The nanobody covers a mixed surface on its target, a GAF domain-containing protein from Gammaproteobacteria. Strands, short helical stretches and loops meet there, placing a patch of methionine, leucine and proline side chains beside several charged ones. All the structures and changes in binding described here come from computation, not from experiment.

Target sequence: MIAPDMPHNEAERLTVLRDLQLLDSESDKGFDRLTELATQIFDVPMSMITLIDEERQWFKSHQGLKVCETPRRISFCGHVVADGQPMVVNNALRDARFSDNPLVTGDPFIRFYAGYPLFVEPEACVGTLCLIGMLPRAFEETDMQRLKLLAAQAEELIQLHILRVQANQRDRA

Starting nanobody, numbered sequentially along the chain: QLQLVESGGGLVQAGGSMRLSCAASRNIEQYEMGWHRQAPGKQRELVAKIIGVRTSYADSVKGRFTISRDNTKNTVYLQMNSLKVEDTAVYYCAAEHVFNGKTYWGQGTQVTVSS

In the starting model, the binder's CDR1 and CDR2 each form a salt bridge, while CDR3 reaches the hydrophobic patch and hydrogen bonds to target Asp107. This design is the current lead until a mutant outranks it.

## Mutant 1: R54K

Binder Arg54, in CDR2, forms a salt bridge with target Glu69 and lies against target Arg56 despite their like charges. With lysine, the design ranks worse. The mutant cannot be placed reliably on the target, but since the charge is unchanged, arginine's reach or flat guanidinium group probably matters.

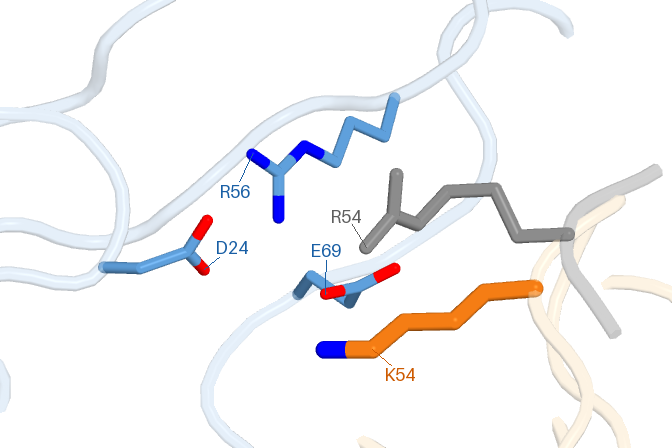
R54K near target Arg56 and Glu69, with the old side chain gray, the new one orange and target residues blue. Here and below, any dashes link polar atoms that lie close in one sampled model; some don't hold up in repeat predictions, and the text doesn't count them.

## Mutant 2: Q30M

In CDR1, Gln30 only grazes target Ile74, Pro102 and Leu103. The modelled interaction gets weaker with methionine. Its contacts are uncertain, though the result suggests that a long, greasy side chain gains nothing from these nonpolar neighbours.

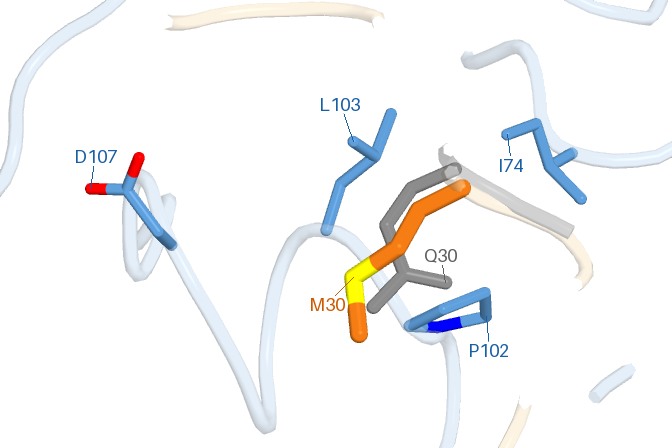
Q30M with target Ile74, Pro102, Leu103 and Asp107.

## Mutant 3: I51Y

Ile51 of CDR2 rests against target Glu69 and Pro71. Tyrosine here ranks worse than the current lead. No dependable binding geometry emerges, so either the ring's bulk or its hydroxyl could be responsible.

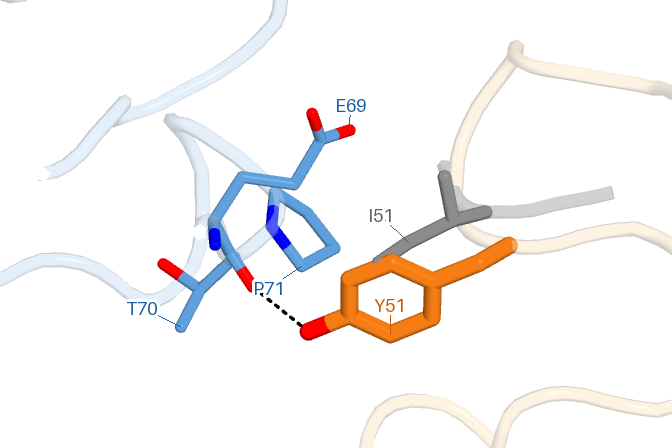
I51Y beside target Glu69, Thr70 and Pro71.

## Mutant 4: I51F

Phenylalanine replaces the same isoleucine, offering target Glu69 and Pro71 a ring without a hydroxyl. Again the modelled interaction weakens, and the placement is uncertain. Taken together, the two aromatics suggest that this site suits a smaller, aliphatic shape.

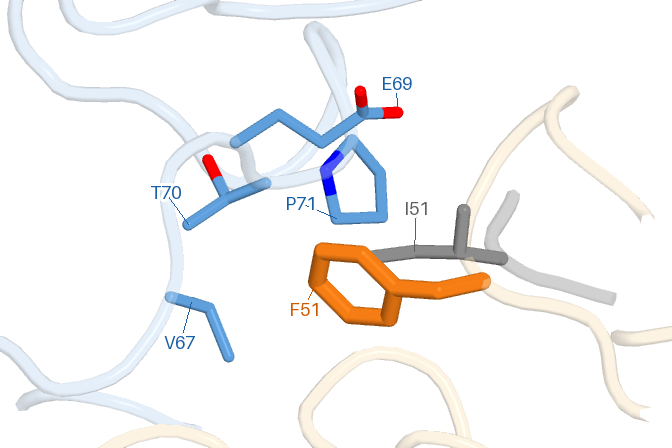
I51F with target Val67, Glu69, Thr70 and Pro71.

## Mutant 5: V98Y

Val98, in CDR3, sits against target Thr70. Changing it to tyrosine leaves the ranking about the same, so valine stays. The ring spreads across target Val67, Thr70, Pro71 and Ile74. There is evidently room for it, but the wider contact brings no predicted benefit.

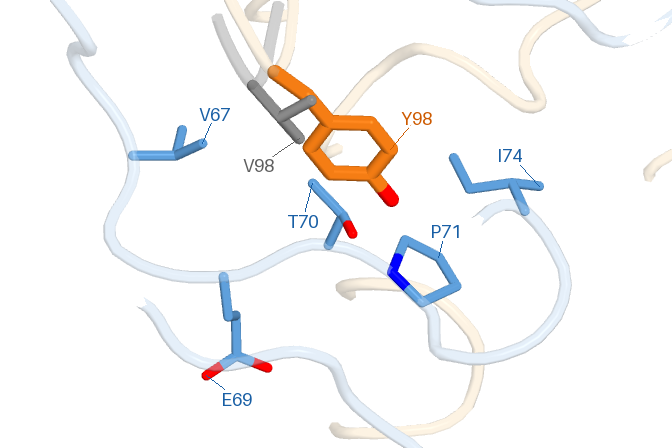
V98Y among target Val67, Thr70, Pro71 and Ile74.

## Mutant 6: G52T

Threonine adds a branched side chain at CDR2's Gly52, which makes only glancing contact with target Pro71. The mutant ranks worse and has no well-defined position on the target. Glycine may allow a close approach or a backbone conformation that threonine resists.

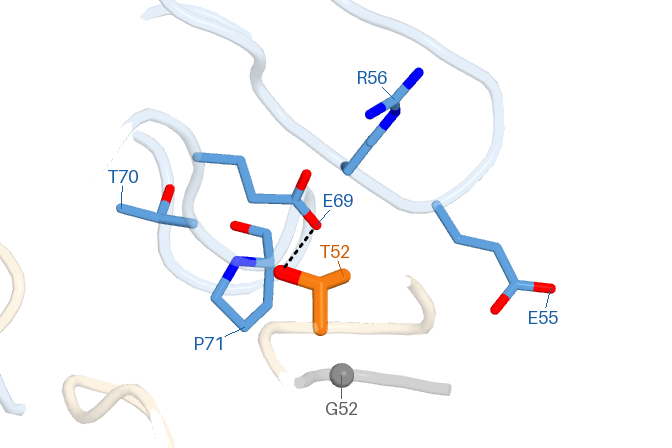
G52T near target Glu55, Arg56 and Pro71.

## Mutant 7: G101F

Another binder glycine, Gly101 in CDR3, lies just within reach of target Lys66. Phenylalanine makes the modelled interaction weaker. The model is too uncertain to show why, although a large ring could crowd the interface or reshape the loop.

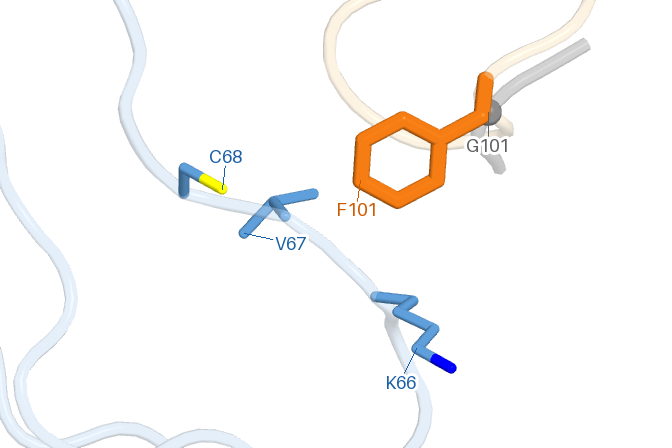
G101F beside target Lys66, Val67 and Cys68.

## Mutant 8: N27I+F99Y

Asn27 in CDR1 has no lasting contact with the target, whereas Phe99 in CDR3 nestles among target Met46, Leu65, Leu103 and Pro108. The double mutant ranks worse, with no trustworthy arrangement to inspect. Burying a hydroxyl in that nonpolar pocket could be costly, but the effects of the two mutations cannot be separated.

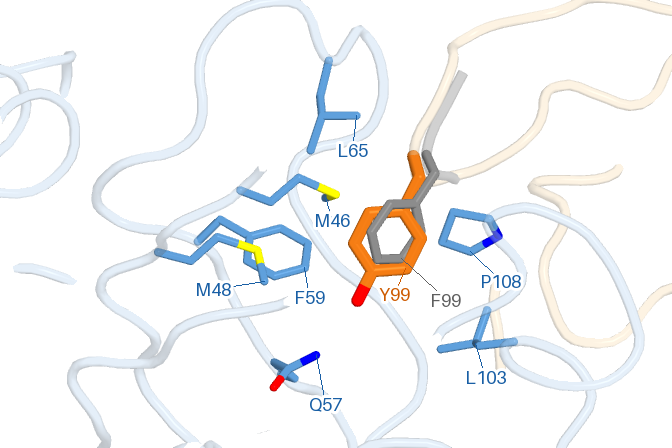
F99Y among target Met46, Leu65, Leu103 and Pro108.

## Mutant 9: V98T

Threonine keeps the shape of binder Val98, next to target Thr70, while trading a methyl for a hydroxyl. The modelled interaction gets weaker, and the new contacts cannot be assigned. Threonine may give up useful nonpolar contact that valine and tyrosine both supply in this background.

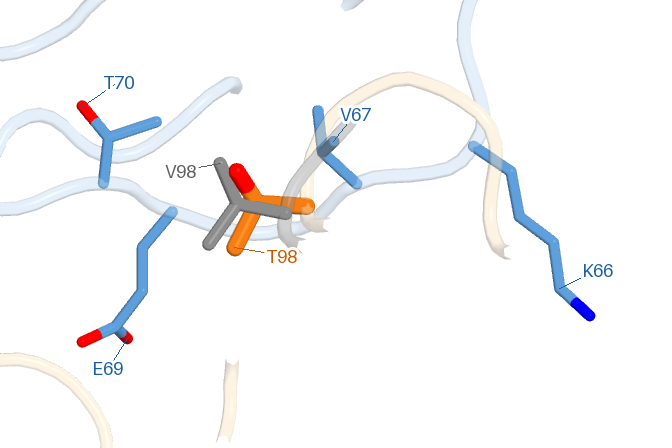
V98T with target Lys66, Val67, Glu69 and Thr70.

## Mutant 10: E29R

Glu29 of CDR1 forms a salt bridge with target Arg73 and leans on Ile74. Reversing its charge makes the design rank far worse. The complex is not reliably modelled, but the likely cause is simple: an attractive pair becomes two arginines that repel each other.

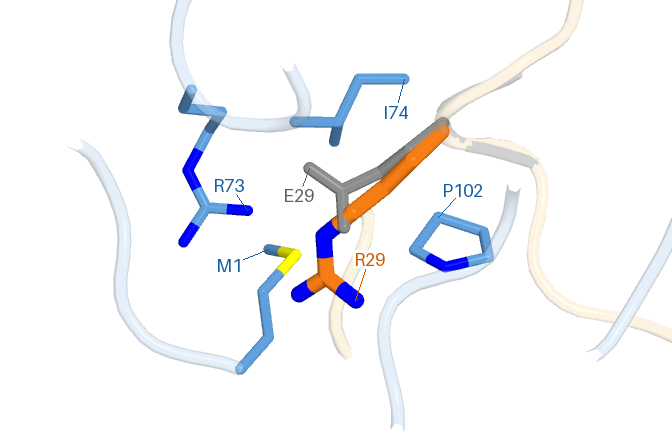
E29R, laid onto the earlier design's pose, near target Arg73 and Ile74.

## Mutant 11: N100I

In CDR3, Asn100 hydrogen bonds to target Asp107, which an isoleucine side chain cannot do. The mutant ranks better and becomes the current lead. Ile100 lies against target Asp107 and Pro108, and binder Val98 gains contact with target Pro71. Covering the proline is probably worth more than a hydrogen bond for which water can compete.

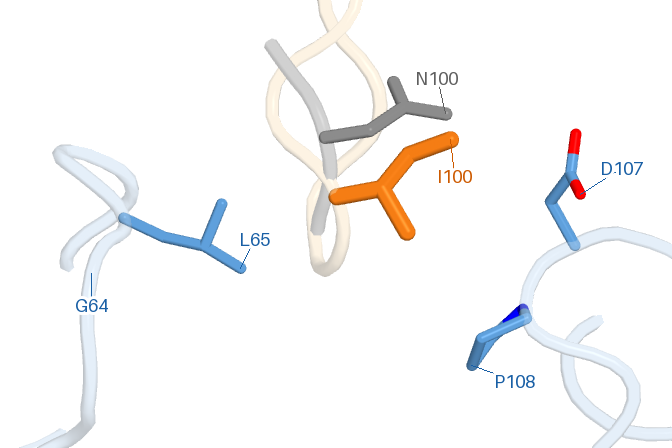
N100I with target Leu65, Asp107 and Pro108.

## Mutant 12: G52H

With Ile100 carried forward, histidine replaces binder Gly52 at the edge of target Pro71. The modelled interaction weakens. His52 contacts target Glu55 and Pro71, but binder Val98 loses its hold on that proline. As with threonine, a side chain here seems to disturb the fit that glycine permits.

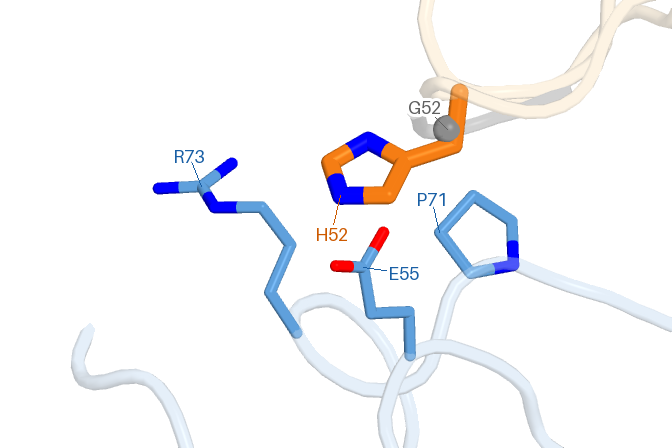
G52H beside target Glu55, Pro71 and Arg73.

## Mutant 13: V53H+V98S

Val53 of CDR2 contacts target Glu55, and binder Val98 now spans target Thr70 and Pro71. Mutating both leaves the ranking essentially unchanged, and neither mutation is kept.

His53 only skims Glu55, while Ser98 meets target Val67. Elsewhere, binder Gln30 hydrogen bonds to the backbone of target Pro102 and contacts Leu103, and binder Tyr31 hydrogen bonds to target Asp107. These gains may offset the lost valine contacts, which could explain why a small polar residue at position 98 is tolerated here when threonine alone is not.

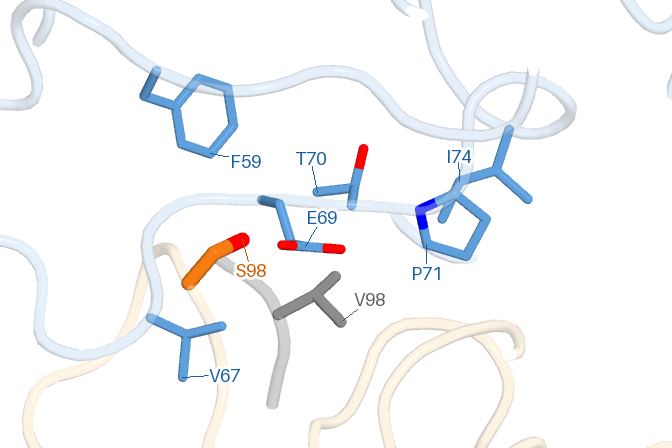
V98S with target Val67, Thr70 and Pro71.

## Mutant 14: F99L

In the current lead, binder Phe99 is surrounded by target Met46, Met48, Leu103, Pro108 and Ile132. Leucine makes the modelled interaction stronger and is carried forward with Ile100. It contacts target Met48, Phe59, Leu103 and Pro108. The pocket keeps a hydrophobic occupant, and a branched side chain may follow its contours better than a flat ring.

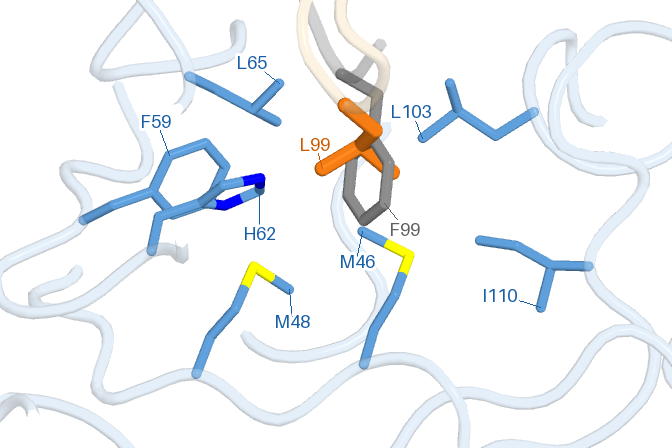
F99L among target Met46, Met48, Phe59 and Leu103.

## Mutant 15: Q30A+Y104G

Binder Gln30 now rests on target Pro102, while Tyr104 in CDR3 brushes target Asp107. Trimming both gives a design that ranks better and takes over as the current lead. Ala30 lightly touches target Ile74, Pro102 and Leu103, and Gly104 has no persistent target contact. The contacts do not explain the gain. Less bulk may help the loops settle, but neither mutation can be credited alone.

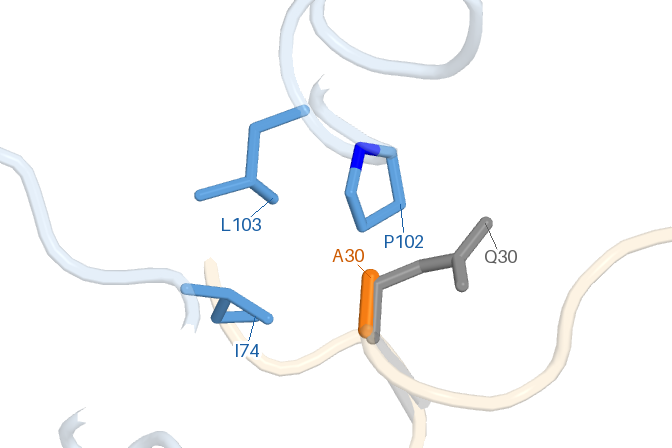
Q30A beside target Ile74, Pro102 and Leu103.

## Mutant 16: L99V

Valine shortens binder Leu99, which in the current lead reaches target Met46, Met48, Phe59, Leu103 and Pro108. This mutant ranks worse, so leucine stays.

Val99 contacts target Leu65, Leu103 and Pro108 and forms a backbone-to-backbone hydrogen bond with Lys66, but misses the methionines and Phe59. Binder Ala30 gains contact with target Pro102, while binder Glu32 and Val98 lose target Val67, and binder Ile100 loses Pro108. Valine is probably too short to fill the pocket.

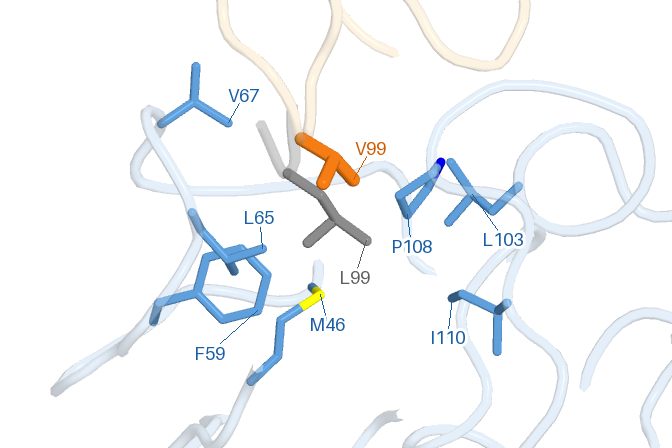
L99V among target Met46, Phe59, Leu65, Leu103 and Pro108.

## What this target wants

The best design of the series is mutant 15, which carries Q30A+F99L+N100I+Y104G. It ranks far better than the start, and its interface is predicted with confidence.

Final sequence: QLQLVESGGGLVQAGGSMRLSCAASRNIEAYEMGWHRQAPGKQRELVAKIIGVRTSYADSVKGRFTISRDNTKNTVYLQMNSLKVEDTAVYYCAAEHVLIGKTGWGQGTQVTVSS

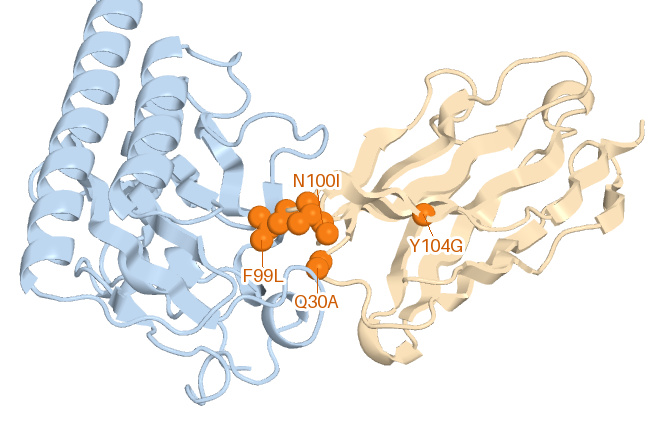
The final complex, with the target pale blue, the binder pale orange and the side chains that differ from the start as orange spheres.

The predictions favor a binder with an aliphatic CDR3 tip. Leucine at position 99 suits the pocket formed by target Met46, Met48, Phe59, Leu103 and Pro108 better than phenylalanine or valine. Next to it, Ile100 covers target Asp107 and Pro108, while binder His97, never varied here, hydrogen bonds to the Asp107 backbone. Position 98 accepts valine or tyrosine, but fares worse with threonine.

Around this core, the models favor keeping both salt bridges: binder Glu29 to target Arg73, and binder Arg54, in preference to lysine, to target Glu69. They also prefer isoleucine at binder position 51, glycine at 52 and 101, and small residues at 30 and 104, the last two judged only as a pair. The changes they disfavor include aromatics at 51, methionine at 30, added bulk at Gly52 or Gly101 and, most of all, a positive charge facing target Arg73.